The target is a NERD domain-containing protein from a Myxococcales bacterium.

Target sequence: MAAESSQEHLVRTLLRDRFGAALRRIPESTEMTPDYELLSRGARVAVLEVKTLKASVVSEASGWTVERPNAHSWSGTRKDNALARVASHIHKAAKQLRRYAEPKVLVFVNEETMADVLDLEEAVTGHQIYGSETSGYVINTASERIAEGRIREDRWFIDLYIWIDTARGPRTVFPTSGRVECHPATEETVVFRVTSDAGLAIATGVFGCAPST

Starting minibinder sequence: MNLDKTAIYSIFVKVGDELIYVSSVITDDFDEEMQKFIDFAEDYQKEHPDEKLTFILIRWNRFKRKVTVYEITFD

Modelled complex:
Amino acid sequence: MAAESSQEHLVRTLLRDRFGAALRRIPESTEMTPDYELLSRGARVAVLEVKTLKASVVSEASGWTVERPNAHSWSGTRKDNALARVASHIHKAAKQLRRYAEPKVLVFVNEETMADVLDLEEAVTGHQIYGSETSGYVINTASERIAEGRIREDRWFIDLYIWIDTARGPRTVFPTSGRVECHPATEETVVFRVTSDAGLAIATGVFGCAPST
Amino acid sequence: MNLDKTAIYSIFVKVGDELIYVSSVITDDFDEEMQKFIDFAEDYQKEHPDEKLTFILIRWNRFKRKVTVYEITFD
Repeated sequence: MAAESSQEHLVRTLLRDRFGAALRRIPESTEMTPDYELLSRGARVAVLEVKTLKASVVSEASGWTVERPNAHSWSGTRKDNALARVASHIHKAAKQLRRYAEPKVLVFVNEETMADVLDLEEAVTGHQIYGSETSGYVINTASERIAEGRIREDRWFIDLYIWIDTARGPRTVFPTSGRVECHPATEETVVFRVTSDAGLAIATGVFGCAPST
Repeated sequence: MNLDKTAIYSIFVKVGDELIYVSSVITDDFDEEMQKFIDFAEDYQKEHPDEKLTFILIRWNRFKRKVTVYEITFD
């Protein structure tokens, strides 16, 4: 018997308390199963999987000297692999959800300060967006290798993505693209990214989200 | 702004096992942000002379998909 993880518990309680949505755990079986069913008026309206993006650690040391008395300093560099990790989760979640007829919901719990919902957007669209309102935004297609690779079908098979940030840190202003806004004042940032008409119906009808204009 | 050099610079203070978020900025000026970080760390430590603090600057280059962490402590 598998216990509910702390991240799964956070999702279940957050969606219940902020959005009035009821999740019921699906019992494990020998077949791949999603974590939850989403209930509306006691009936399953979607199946839902939770994936956690865990924080990464930098371990490689390099030389960096600060010209201050009594200062000790170091630096380290790592690759930012958030996009690849998001894509891997999408692929696995699609396998877990594929045998169900109901709409598919994938929830990301982001514990990585150096990841945000733009990593999800890049995985789904293949478009890397960076810059600012002041400097101008740049869009390139460098991430199409991820989006058009192993997850080419998987990314659209998921009807609704929910991104929950639990780590405090920088957040990039996110251009709207298939997204709906849910704006209760809270400590956690929650973003809904819709990919289909069925996903939109869940976001608006179950979670009470308003479509972005 | 030079897009190859543009990154998100985030400052944290670590107190024991807790990581406290301070601020961030998007810029292409590494030298300026590094100097700001060093000055902040020095000033902050002076205001907390008996605390063991670790100051952390994270440079997150989304374009190149690289994260660099810079740490300072004082005796």

All structures and binding outcomes here are computed predictions, not measurements.

## Variant 1: Y70→T and E71→P

Both substitutions fall in the binder's fourth strand, where Y70 rests against target W64 and S75, and E71 pairs backbone to backbone with target W74. In their presence, predicted binding appears diminished, and the starting design remains the current lead.

T70 hydrogen-bonds to target S75 and P71 to target S73, but the W74 pairing is gone, as is much of the packing around target W64. Proline has no amide hydrogen to donate and threonine has no ring, so either could be responsible.

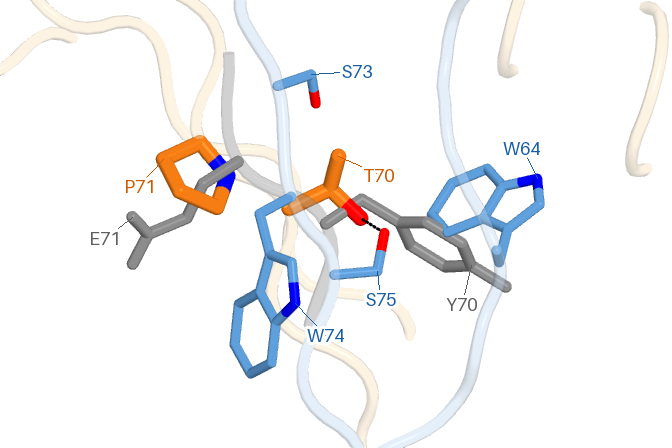
E71→P and Y70→T beside target W64, S73, W74 and S75, with old side chains gray, new ones orange and target residues blue. These views use one predicted model apiece and draw its polar contacts as dashes; only those that persist from model to model count as bonds in the text.

## Variant 2: F12→V, V67→I and E71→F

F12, in the first strand, grazes target R168. In the fourth, V67 pairs with target R78 and leans on it and M114, while E71 pairs with target W74. Next to the current lead, this variant is predicted to bind about equally well, and it is set aside.

V12 makes no lasting contact, I67 additionally reaches target D80, and F71 keeps the pairing. Position 71 seems to contribute mainly through its backbone.

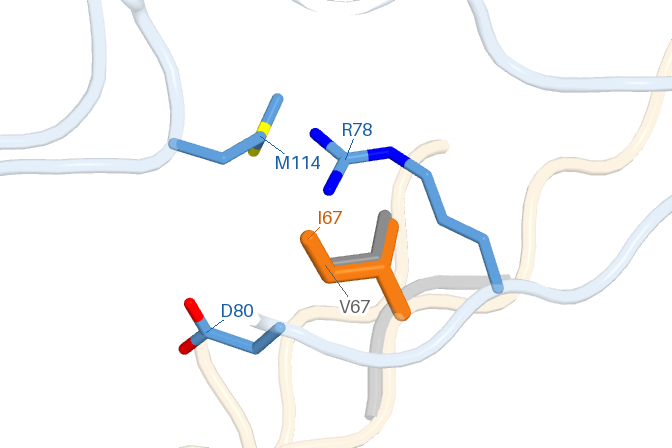
V67→I with target R78, D80 and M114.

## Variant 3: Q35→E, R65→K and V67→I

Q35, on the binder's helix, only brushes target R68. R65, in the fourth strand, forms salt bridges with target D80, D119 and E122, and V67 lies against target R78 and M114. With these substitutions in place, the target is engaged better in the model, and this becomes the current lead.

E35 gains a salt bridge to target R68. K65 retains a backbone bond to target D80 but bridges only to E122, and I67 adds packing against that same aspartate. Charge pairing and a closer fit are both plausible contributors, which this variant cannot separate.

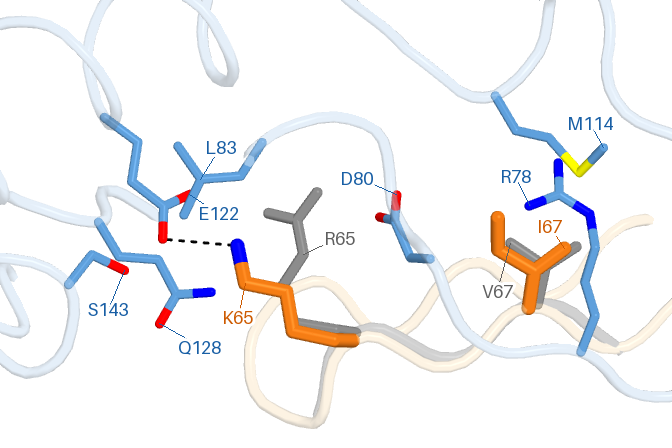
R65→K and V67→I among target residues including R78, D80, M114 and E122.

## Variant 4: I67→A

The binder's I67 sits against target R78, D80 and M114. The thing to know about alanine here is that it greatly weakens the predicted interaction, so I67 stays.

A67 keeps the backbone bond to target R78, but its packing shrinks to M114 alone, and binder V69 loses target V58. Strand pairing apparently needs the support of a side chain that fills this space.

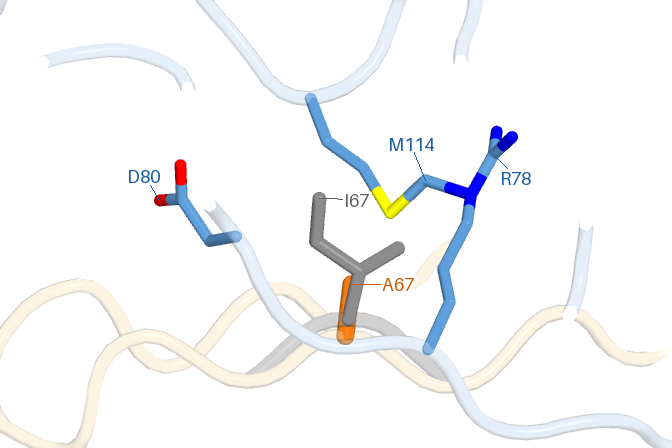
I67→A beside target R78, D80 and M114.

## Variant 5: L3→I, R62→K and I72→M

L3, in the N-terminal loop, touches target Y130 and V138. Loop residue R62 bridges to target D116, D119 and E122 and also contacts L118 and Q128. I72, in the fourth strand, lies on target W64 and V66. Once these substitutions are in the sequence, affinity is expected to be much lower, and none is kept.

I3 is left skimming target V138, K62 bridges to target D80 and D119, and M72 trades target W64 for A71. Each change looks conservative but gives up nonpolar contact, and the losses may add up.

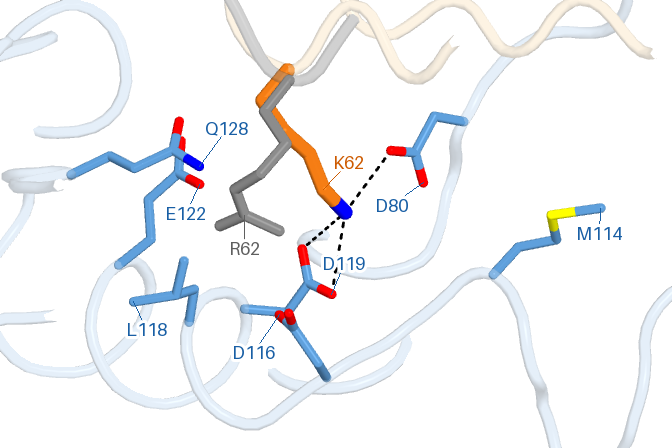
R62→K with target D80, D116, L118, D119, E122 and Q128.

## Variant 6: W60→T

W60, in the third strand, hydrogen-bonds to target D80 and covers M114, A115, D116 and P170. Going by the prediction, the threonine variant probably binds far worse, and it is dropped.

T60 scarcely reaches target M114. It is likely too short either to cover this surface or to offer the aspartate a hydrogen bond.

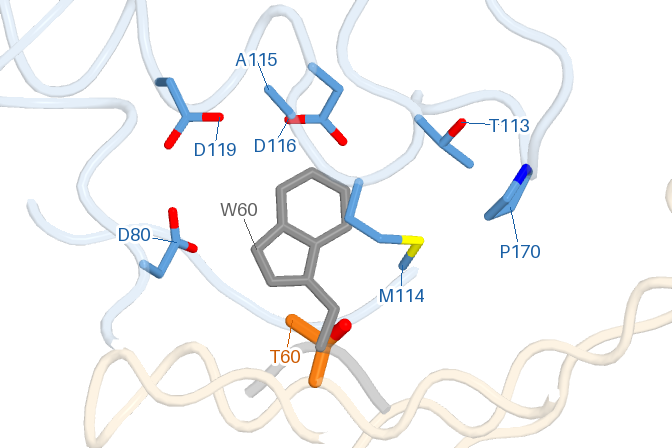
W60→T with target residues including D80, M114, A115, D116 and P170.

## Variant 7: L3→I, I38→Q and F74→G

L3 contacts target Y130 and V138, helix residue I38 nestles among target W64, V66 and R68, and F74 ends the fourth strand against target A71. With these substitutions present, modelled binding appears diminished, so the current lead stands.

I3 preserves its contacts this time, whereas Q38 and G74 lose theirs. Binder M34 and F37 also leave target W64, and binder E35 loses its salt bridge. A polar residue may unsettle the helix's hydrophobic face, though the glycine could share the blame.

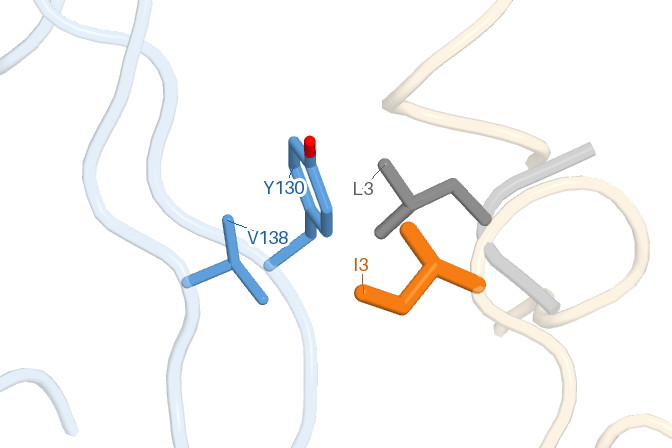
L3→I beside target Y130 and V138.

## Variant 8: I26→L, K66→Q and E71→M

I26, in the second strand, touches target S132, while K66 and E71, in the fourth, meet target T77 and W74. Compared with the current lead, this variant is computed to bind about as well, and it is not carried forward.

L26 shifts to target G131, and Q66 and M71 keep the same partners, although binder F37 slips off target W64. Again, position 71 seems tolerant while its backbone pairing survives.

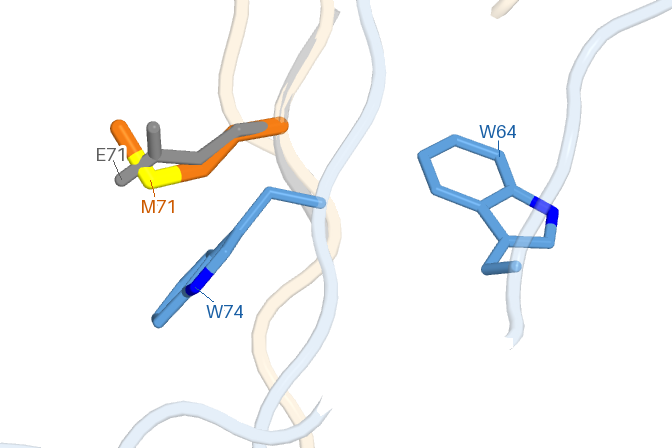
E71→M with target W64 and W74.

## Variant 9: E35→K

This substitution reverses the charge of helix residue E35, which bridges to target R68. With lysine in place, the target is predicted to be engaged about as well as by the current lead, which keeps E35.

K35 finds no stable partner, so the bridge looks dispensable, perhaps because binder D39 and E42 are also placed to meet that arginine. The gain in variant 3 therefore more likely comes from the fourth strand.

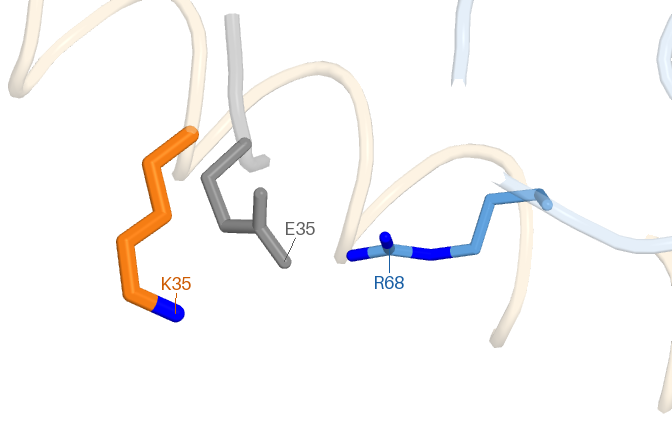
E35→K beside target R68.

## Variant 10: I67→V

I67, lying against target R78, D80 and M114, reverts to its starting residue. What matters about this reversal is that it weakens the modelled interaction, and isoleucine is retained.

V67 holds the backbone bond to target R78 but no longer packs against it, and binder F12, I26 and K66 lose contacts too. Isoleucine's extra carbon seems to improve the fit in this background. In variant 2, the other sequence differences may mask that benefit.

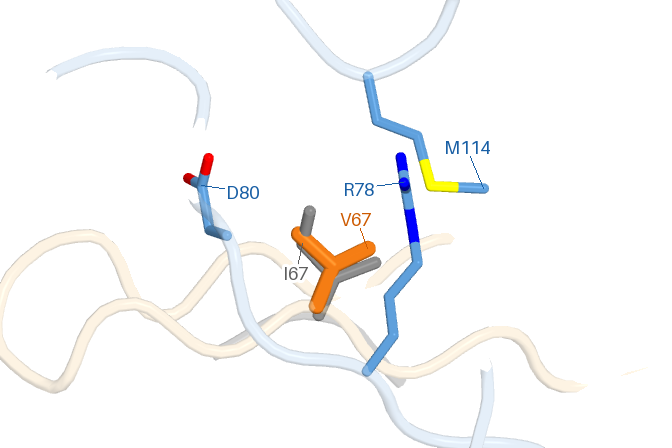
I67→V with target R78, D80 and M114.

## Variant 11: K66→S and I67→M

K66 lies along target T77, and its neighbor I67 meets target R78, D80 and M114. This variant is predicted to bind much worse, and it is discarded.

The model cannot place the binder reliably, so there are no new contacts to interpret. Losing a β-branched, strand-favoring residue at 67 could matter, but the serine's effect cannot be separated from it.

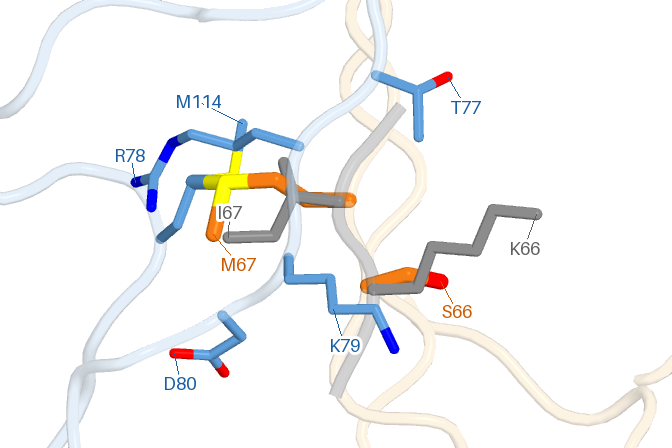
I67→M and K66→S with target T77, R78, K79, D80 and M114.

## Variant 12: L3→V, F74→Y and D75→R

At the binder's two ends, L3 touches target Y130 and V138, F74 touches target A71, and D75 hydrogen-bonds to target N70 and H72. In the presence of these substitutions, predicted binding appears essentially unaffected, and the current lead is unchanged.

V3 still reaches target Y130, Y74 stays on target A71, and R75 keeps only the backbone bond to target N70. Binder E35 also loses its bridge. The termini seem fairly permissive, even of a charge reversal.

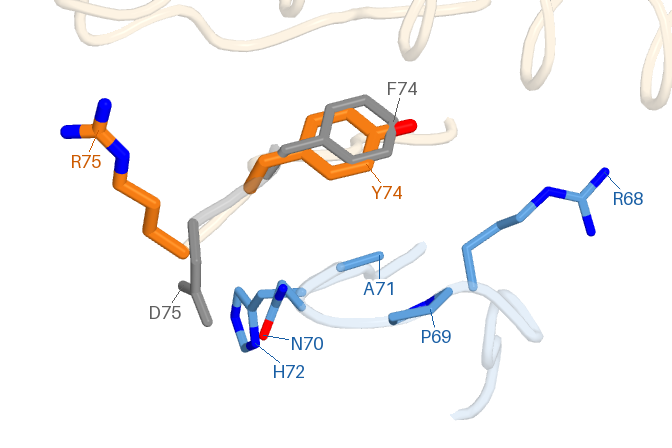
D75→R and F74→Y along target R68, P69, N70, A71 and H72.

## Variant 13: W60→K

W60 spreads its ring over target M114, A115, D116 and P170 and donates a hydrogen bond to D80. Next to the current lead, the lysine variant is predicted to bind better, and it takes over.

K60 forms salt bridges with target D80, D116 and D119 and hydrogen-bonds to the M114 backbone. Elsewhere, binder T6 and I58 gain contacts, while I26 loses target S132 and I67 its packing against target R78. This acidic cluster probably prefers a positive charge to an aromatic ring. Threonine, with neither reach nor charge, fits the same picture.

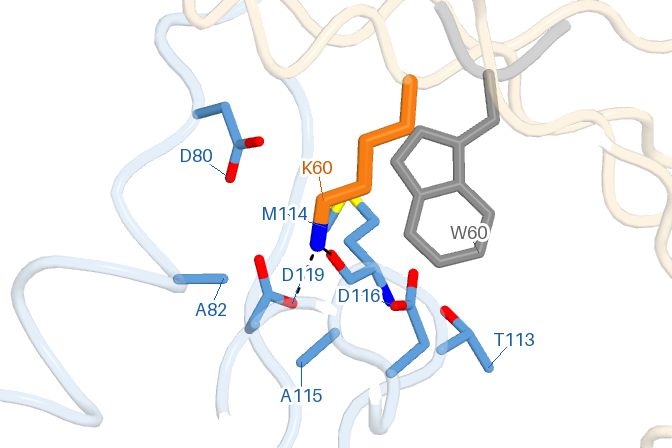
W60→K among target residues including D80, M114, D116 and D119.

## Variant 14: V22→I and F63→K

V22, in the second strand, has no regular target partner, and loop residue F63 only grazes target Q128 in the current lead. With both substitutions in place, computed engagement of the target improves, and both are carried forward.

K63 lies against target Y130, and binder F12 picks up target R168, while I22 still makes no lasting contact. Lysine may suit the acidic neighborhood, or isoleucine may act through the binder's own fold. The contacts do not settle which.

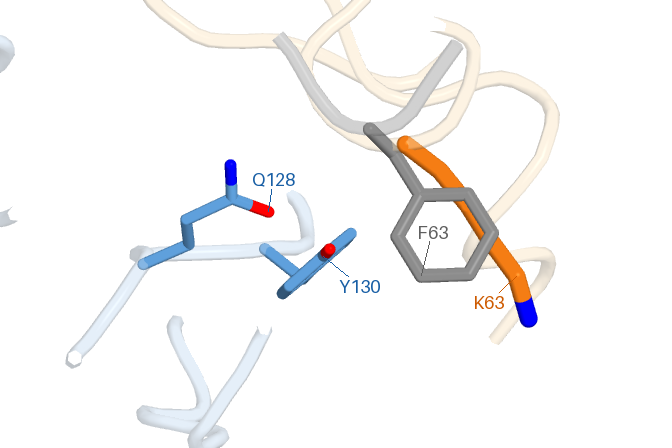
F63→K beside target Q128 and Y130.

## Variant 15: Y21→G

Y21, in the second strand, rests on target R168 and G169. The thing to know about removing its side chain is that it leaves the predicted interaction about the same, so Y21 stays.

G21 forms a backbone bond with target R168, and binder L19 and E42 gain packing, while binder S10, F12 and D28 lose contacts. These gains and losses may roughly cancel.

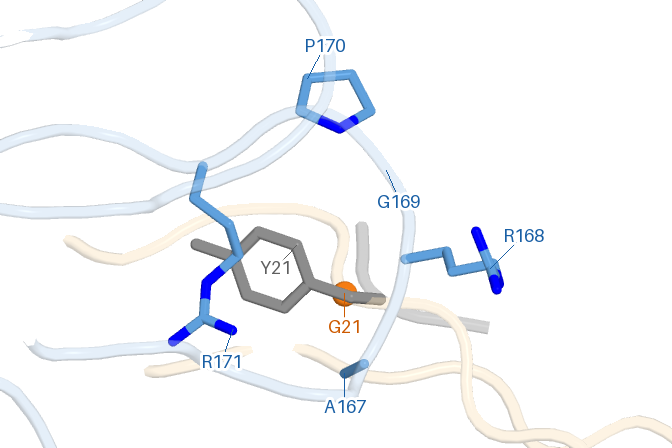
Y21→G with target A167, R168, G169, P170 and R171.

## The best design and what the target favors

The best design is variant 14, carrying V22→I, Q35→E, W60→K, F63→K, R65→K and V67→I. It is predicted to bind far better than the start, with a confidently modelled interface.

Final sequence: MNLDKTAIYSIFVKVGDELIYISSVITDDFDEEMEKFIDFAEDYQKEHPDEKLTFILIRKNRKKKKITVYEITFD

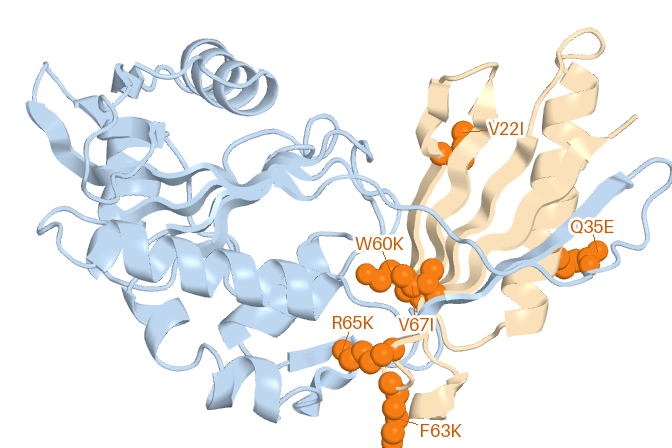
The final complex, with the target pale blue, the binder pale orange and side chains that differ from the start as orange spheres.

The predictions favor a binder whose fourth strand and tail, residues 65 to 75, pair along the target's backbone from D80 to N70. Within that strand, position 67 does best with isoleucine, less well with valine and poorly with alanine. Position 60 needs a long side chain, preferably lysine, to reach target D80, D116 and D119. Binder R62 and K65 meet the same acidic surface at target E122, and K63 beside target Y130 is favored together with I22. Around target W64 and V66, the predictions favor keeping the nonpolar or aromatic side chains at binder positions 38, 70 and 72, although these are only changed in combination.

Binder positions 21, 35, 71 and 75 allow more freedom. The clearest thing to avoid is a short side chain at 60 or 67. Combined substitutions also argue, less directly, against proline or glycine in the pairing strand, lysine at 62, and serine at 66 together with methionine at 67.